The starting design was a 76-residue minibinder set against a YdhG-like domain-containing protein from the Terrabacteria group.

Target sequence: MEVTSKDIQAFLMTVEDKRKDDVLTLINMGKRLTKKEPKMWGTMVGFGKVHYRYKTGHEGDMFLFGFANRKQALTLYMSYDINQFDELKGLGTYKTGKGCLYIKKLSDINLDVLEKLIVKATNQLKNSDMITVVE

Starting binder: MPKLLPILSLLTKFETEDYVGYIIQNFVFDSDDYTEEEKKEAAEEEAKKFAKKYGLKASYSIDEEDVVSIYLYKKK

Predicted structure:
Amino acid sequence: MEVTSKDIQAFLMTVEDKRKDDVLTLINMGKRLTKKEPKMWGTMVGFGKVHYRYKTGHEGDMFLFGFANRKQALTLYMSYDINQFDELKGLGTYKTGKGCLYIKKLSDINLDVLEKLIVKATNQLKNSDMITVVE
Amino acid sequence: MPKLLPILSLLTKFETEDYVGYIIQNFVFDSDDYTEEEKKEAAEEEAKKFAKKYGLKASYSIDEEDVVSIYLYKKK
Repeated sequence: MEVTSKDIQAFLMTVEDKRKDDVLTLINMGKRLTKKEPKMWGTMVGFGKVHYRYKTGHEGDMFLFGFANRKQALTLYMSYDINQFDELKGLGTYKTGKGCLYIKKLSDINLDVLEKLIVKATNQLKNSDMITVVE
Repeated sequence: MPKLLPILSLLTKFETEDYVGYIIQNFVFDSDDYTEEEKKEAAEEEAKKFAKKYGLKASYSIDEEDVVSIYLYKKK
């Protein structure tokens, strides 16, 4: 396993034992798919950096792909509207919310489908008029 | 006061009989451990910041997954 930043190491120490393998799987997937090292955005693990600017003039920075280790589920962020993607049909057992995907454990998920979903969703973000890739 | 973390949001226009506006930003809380009252206070304070910044009325919602949405709007 490659060396992570100090903040990532501290995050990993907080992950409950039953989730450690899943969290490491998500980190390795994020590194491979984005070609970026993981960084902490508050309590979220994020990969890459984009700048968004809405038509209203509201703007900010965000990661391209990320996840959080929340009590109820691993929560993945890759799109503002996850339900638009047909890849959800073959994904397995999950729940969706506004801009996020909830997964209780990765053994419930077809990881090849998840990878295709992440790639498709993040490519859509990169091609959005409201998004500028920063890193 | 609970911390809110921005997440990517679809800018969604809405219109009622009396108002027109946008969902301008979604947030999540930085912890699972806040009370309902703490969450409402943080969301309300965030809406007030948006109202002041943009010179519009603002409100919020919190869904069953604890996603906070900020609405900016004005009377038609």

Every structure and binding outcome here was computed, and none was measured.

The binder's first strand and the loop after it laid Leu5, Ile7, Leu8 and Leu10 against a largely hydrophobic stretch of the target, including Met44, Tyr52, Met62 and Tyr80. Its third strand and its helix gathered around the target's His58, while its acidic Asp32, Asp33 and Glu65 paired with the target's Arg70, Lys71 and Lys95. Each mutant was made from, and compared with, the best design so far, called the reference. Mutations were always in the binder.

In the first mutant, glutamate in place of Leu8 lowered predicted binding sharply. The leucine had rested against the target's Tyr52, Met62 and Leu125, and the mutant could not be placed reliably. Burying a charge among such neighbours was probably too costly.

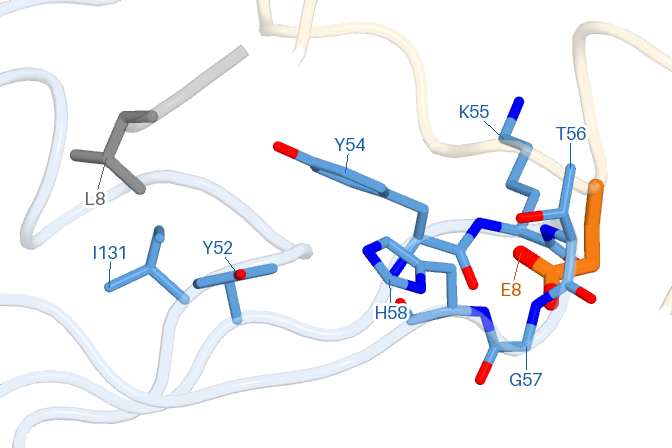
Glutamate (orange) in place of Leu8 (gray), overlaid on the reference pose near target Tyr52, Tyr54 and Ile131 (blue). The close-ups each come from a single predicted structure, whose polar contacts are dashed; the text follows the consensus of the predictions, so the two can differ.

With isoleucine in place of Leu5 and alanine in place of Leu11, the target was predicted to be bound worse than by the reference. Leu5 had touched the target's Gly42 and Met44, and Leu11 its Thr56. No dependable pose emerged, and either mutation could have loosened the packing.

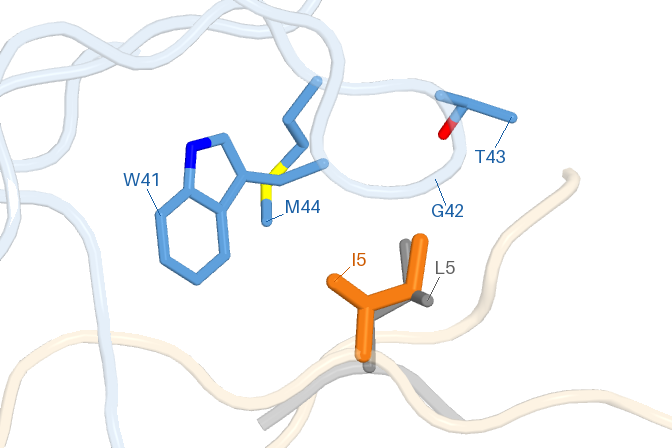
Isoleucine in place of Leu5, beside target Gly42 and Met44.

Glutamate in place of Asp32: predicted binding held steady. The longer side chain gave up the salt bridge to the target's Arg70 but still lay against Arg70 and Lys71 and kept the hydrogen bond to the Lys71 backbone. The salt bridge therefore seemed dispensable.

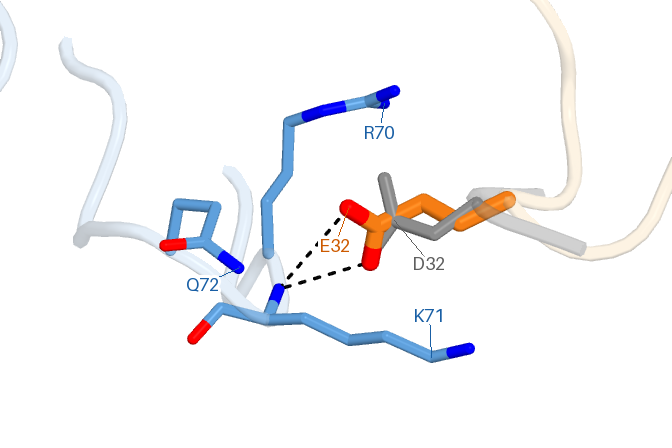
Glutamate in place of Asp32, beside target Arg70 and Lys71.

Here phenylalanine in place of Ile7 and isoleucine in place of Leu10 lowered predicted binding. Ile7 had sat on the target's Met62 and Tyr77, and Leu10 on its Tyr80; the mutant's placement was uncertain. Both replacements were hydrophobic, suggesting that shape also mattered at one or both sites.

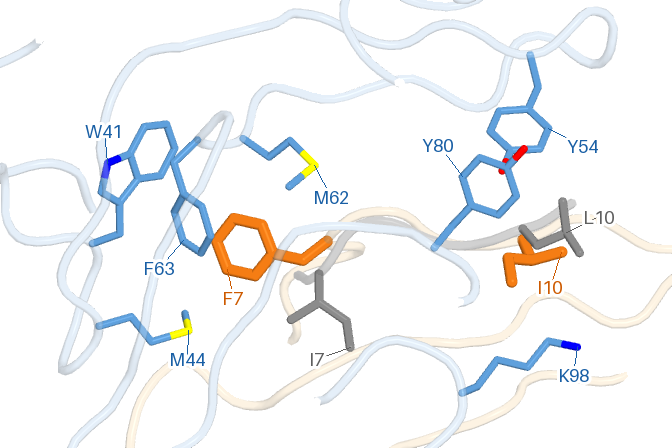
Phenylalanine in place of Ile7 and isoleucine in place of Leu10, near target Met44, Met62 and Tyr80.

With lysine in place of Ile7 and tryptophan in place of Asp32, the target was expected to be bound far worse than by the reference. One mutation brought charge to a hydrophobic contact, and the other removed an acid from beside the target's Arg70 and Lys71. No trustworthy pose resulted, and the two effects could not be separated.

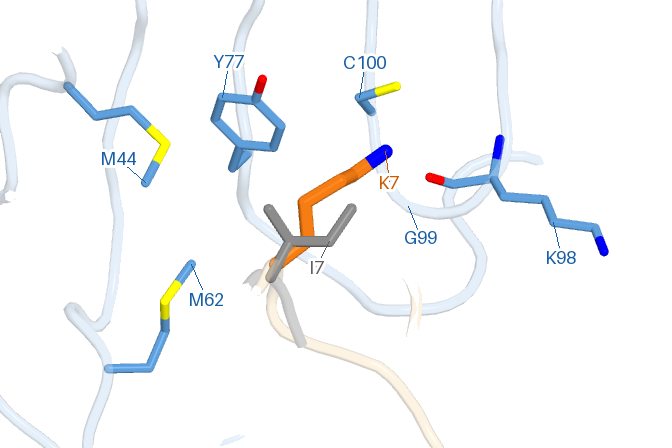
Lysine in place of Ile7, overlaid on the reference pose near target Met44, Met62 and Tyr77.

Isoleucine in place of Phe29: computed binding stayed about level. This position hydrogen-bonded to the target's Arg70 through its own backbone both before and after, which probably explained why the ring was not missed.

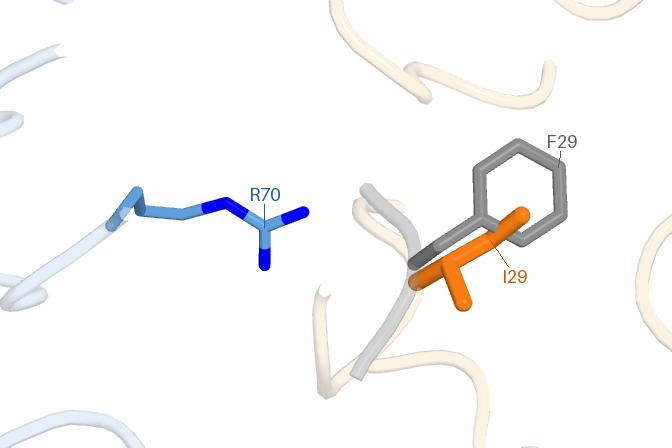
Isoleucine in place of Phe29, beside target Arg70.

Here glycine in place of Phe50 reduced predicted binding. The ring had reached from the binder's helix to the target's His58, whereas glycine made no lasting contact. New packing elsewhere, on the target's Tyr52, Thr56 and Gly57, apparently did not compensate. Glycine may also have destabilised the helix.

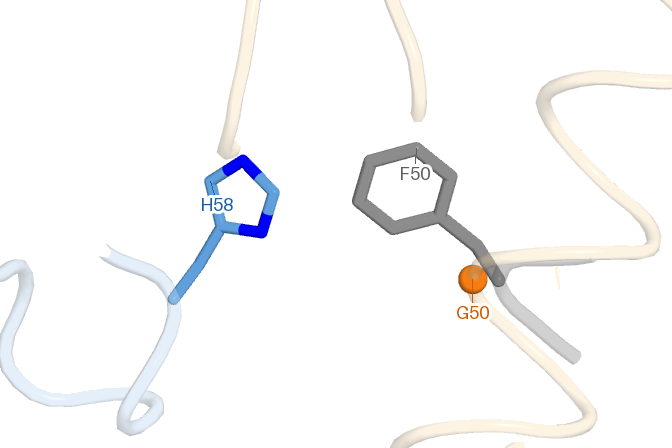
Glycine in place of Phe50, near target His58.

With isoleucine in place of Leu10 and lysine in place of Gln25, the target was predicted to be bound far worse. Gln25 had hydrogen-bonded to the target's Tyr52 and His58, and its amide could both donate and accept such bonds, whereas lysine could only donate. The mutant had no settled pose, however, and disturbed packing on the target's Tyr80 could also have contributed.

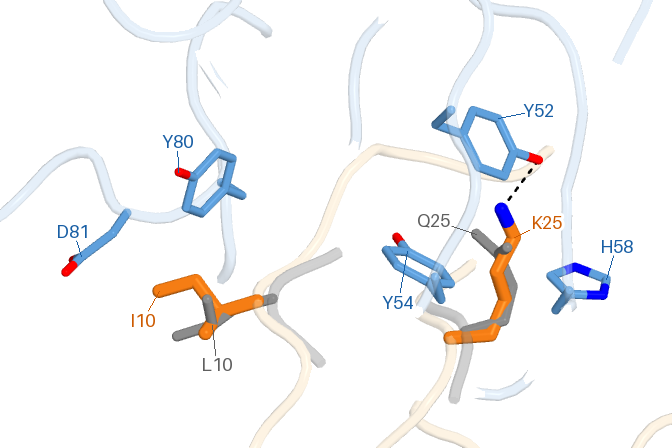
Lysine in place of Gln25 and isoleucine in place of Leu10, near target Tyr52, His58 and Tyr80.

Phenylalanine in place of Asp32: modelled binding deteriorated versus the reference. The ring leaned on the target's Arg70, but the salt bridge and the contacts with its Lys71 vanished, as did the backbone hydrogen bond from binder Phe29. Glutamate had kept both hydrogen bonds, so these probably counted for more than the salt bridge.

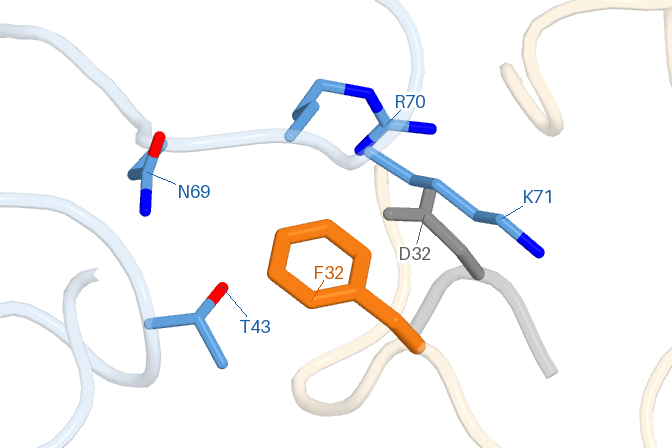
Phenylalanine in place of Asp32, beside target Arg70 and Lys71.

Here tryptophan in place of Phe29 and aspartate in place of Glu65 kept predicted binding steady. Position 29 again retained its backbone bond. The shorter acid still touched the target's Tyr102 but lost the salt bridge to its Lys95, while binder Leu5 gained contact with target Met1.

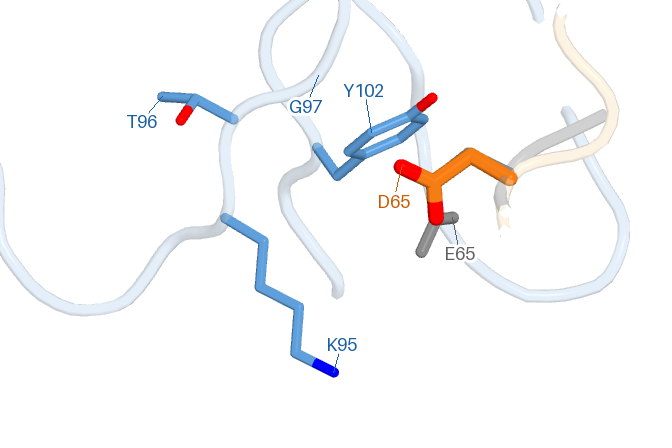
Aspartate in place of Glu65, near target Lys95 and Tyr102.

With lysine in place of Ile23, the target was expected to be bound about as well as by the reference. Neither residue at this third-strand position made a persistent contact with the target, so the new charge presumably stayed clear of the interface.

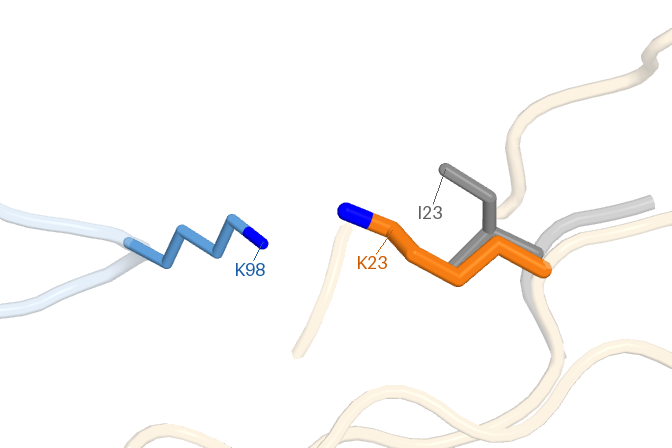
Lysine in place of Ile23, shown with target Lys98.

Tyrosine in place of Asn26: predicted binding deteriorated greatly. The asparagine, also on the third strand, had only grazed the target's Lys98, and the mutant could not be positioned with confidence. The contacts did not explain so large a loss.

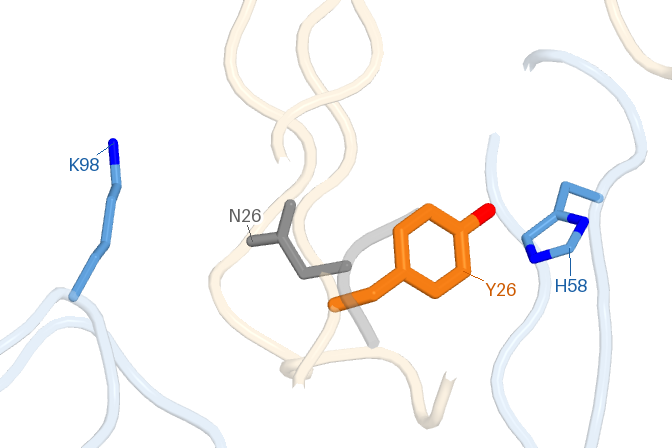
Tyrosine in place of Asn26, shown with target His58 and Lys98.

Here isoleucine in place of Leu5, this time alone, lowered computed binding. It kept contact with the target's Met44 but lost Gly42, although binder Ile24 newly touched target Thr56. Branching closer to the backbone probably suited this surface less well.

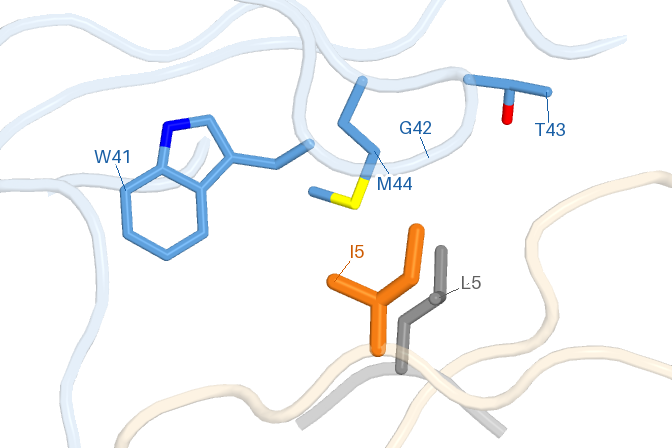
Isoleucine in place of Leu5, beside target Trp41 through Met44.

With tryptophan in place of Leu8, the target was predicted to be bound better, and this mutant became the reference. The indole kept leucine's three partners and also reached the target's Val50, Met78, Ser79, Tyr80 and Ile131, with a hydrogen bond to the backbone of its Phe63. Leucine had apparently underfilled a roomy hydrophobic pocket. Nearby, binder Pro6 took over from Ile7 against target Met62.

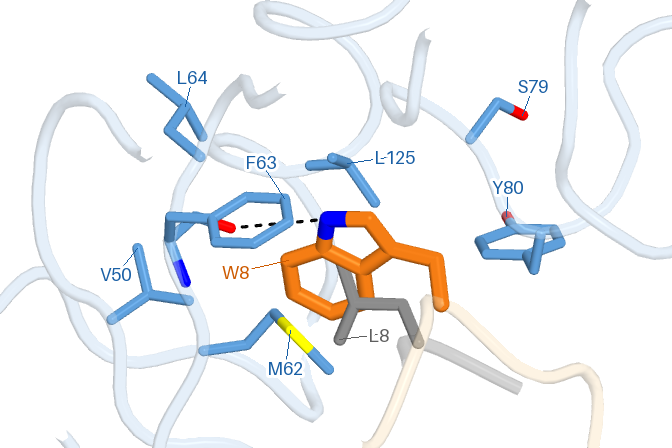
Tryptophan in place of Leu8, among target Val50, Met62, Phe63, Tyr80 and Leu125.

Isoleucine in place of Trp8 and leucine in place of Phe27: predicted binding fell below the new reference. Ile8 lost the hydrogen bond and the packing on the target's Val50, Tyr52, Met78 and Ser79, and binder Pro6 left target Met62. Position 27 had no stable target contact either way, so the emptier pocket was the likelier, though unproven, cause.

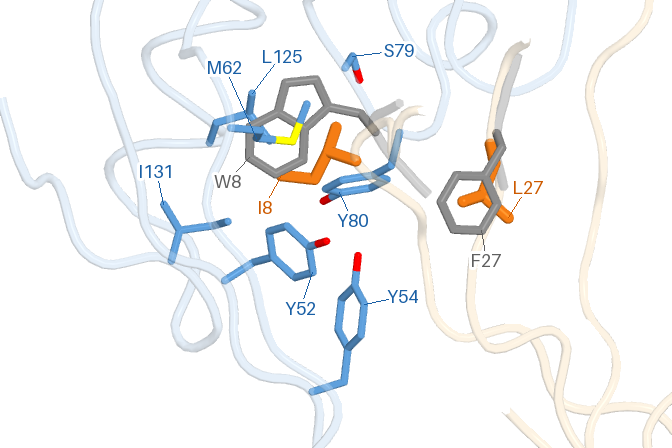
Isoleucine in place of Trp8 and leucine in place of Phe27, shown with target Met62, Tyr80, Leu125 and Ile131.

Here tryptophans in place of both Ser9 and Asn26 raised predicted binding, and both were carried forward. Ser9 had offered a backbone hydrogen bond to the target's Tyr54; Trp9 instead lay against its aromatic Tyr52, Tyr54 and His58. Trp26 settled on target Lys98 and Gly99, while binder Ser69 lost a hydrogen bond to that lysine and Asp32 lost its salt bridge. Added packing plausibly outweighed these losses, but neither tryptophan could be credited alone, especially given tyrosine's earlier result at position 26.

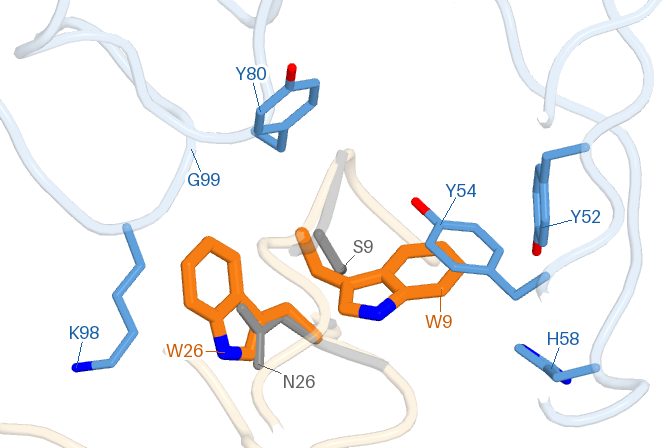
Tryptophans in place of Ser9 and Asn26, near target Tyr52, Tyr54, His58, Lys98 and Gly99.

With isoleucine in place of Leu5 and tyrosine in place of Trp8, the target was expected to be bound far worse than by the reference. No reliable pose was found. Isoleucine had already been costly alone, and tyrosine may have failed to match the indole's fit and its hydrogen bond to target Phe63.

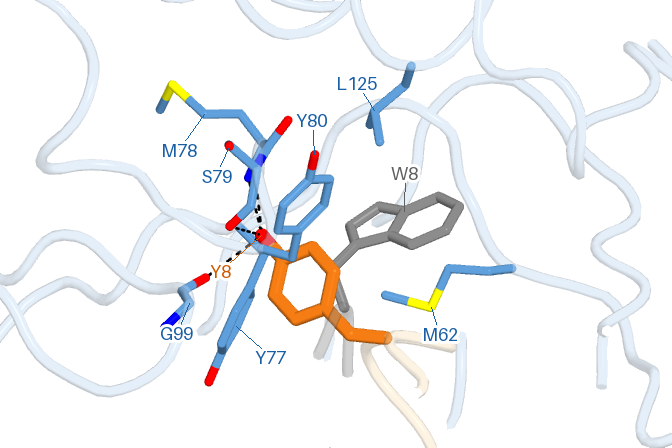
Tyrosine in place of Trp8, near target Met62, Met78, Tyr80 and Leu125.

Asparagine in place of Leu11: predicted binding improved over the reference, and the mutation was kept. Leucine had touched the target's Tyr54 and Thr56, whereas asparagine touched only Tyr54. Elsewhere, binder Ile24 gained a backbone hydrogen bond to target His58 and Asp32 recovered its salt bridge, while Glu65 lost a hydrogen bond to target Tyr102. The benefit may have been indirect, with a smaller, polar residue letting the loop settle differently.

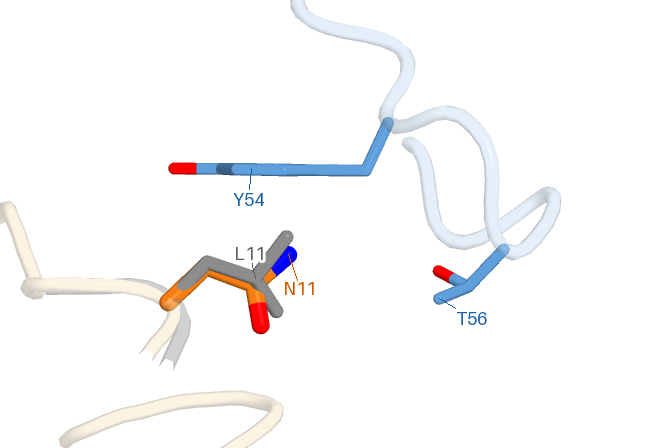
Asparagine in place of Leu11, beside target Tyr54 and Thr56.

This last mutant was the best overall. It carried Trp8, Trp9, Asn11 and Trp26, had a confidently modelled interface, and was predicted to bind far better than the starting design.

Final binder: MPKLLPIWWLNTKFETEDYVGYIIQWFVFDSDDYTEEEKKEAAEEEAKKFAKKYGLKASYSIDEEDVVSIYLYKKK

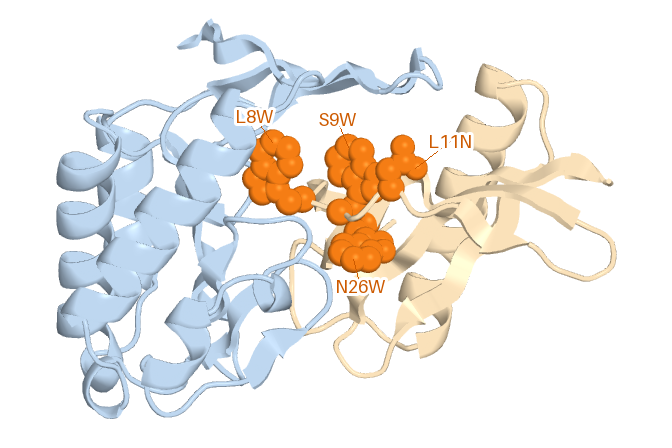
The final complex, with the target pale blue, the binder pale orange and the side chains changed from the start as orange spheres.

Above all, the predictions favoured tryptophan at binder position 8, filling the pocket around the target's Met62 and Leu125 and bonding to its Phe63 backbone. Around it, they favoured keeping the binder's aliphatic Leu5, Ile7 and Leu10, adding Trp9 and Trp26 as a pair, and using the small, polar Asn11. They also supported retaining Gln25 and Phe50 against the target's His58, and an acid at position 32 able to bond to its Lys71 backbone. Binder positions 23, 29 and 65 tolerated the replacements tried. The single changes to avoid were glutamate at 8, isoleucine at 5, tyrosine at 26, phenylalanine at 32 and glycine at 50; the evidence against altering 7, 10 and 25, or shrinking Trp8 to isoleucine or tyrosine, came only from double mutants.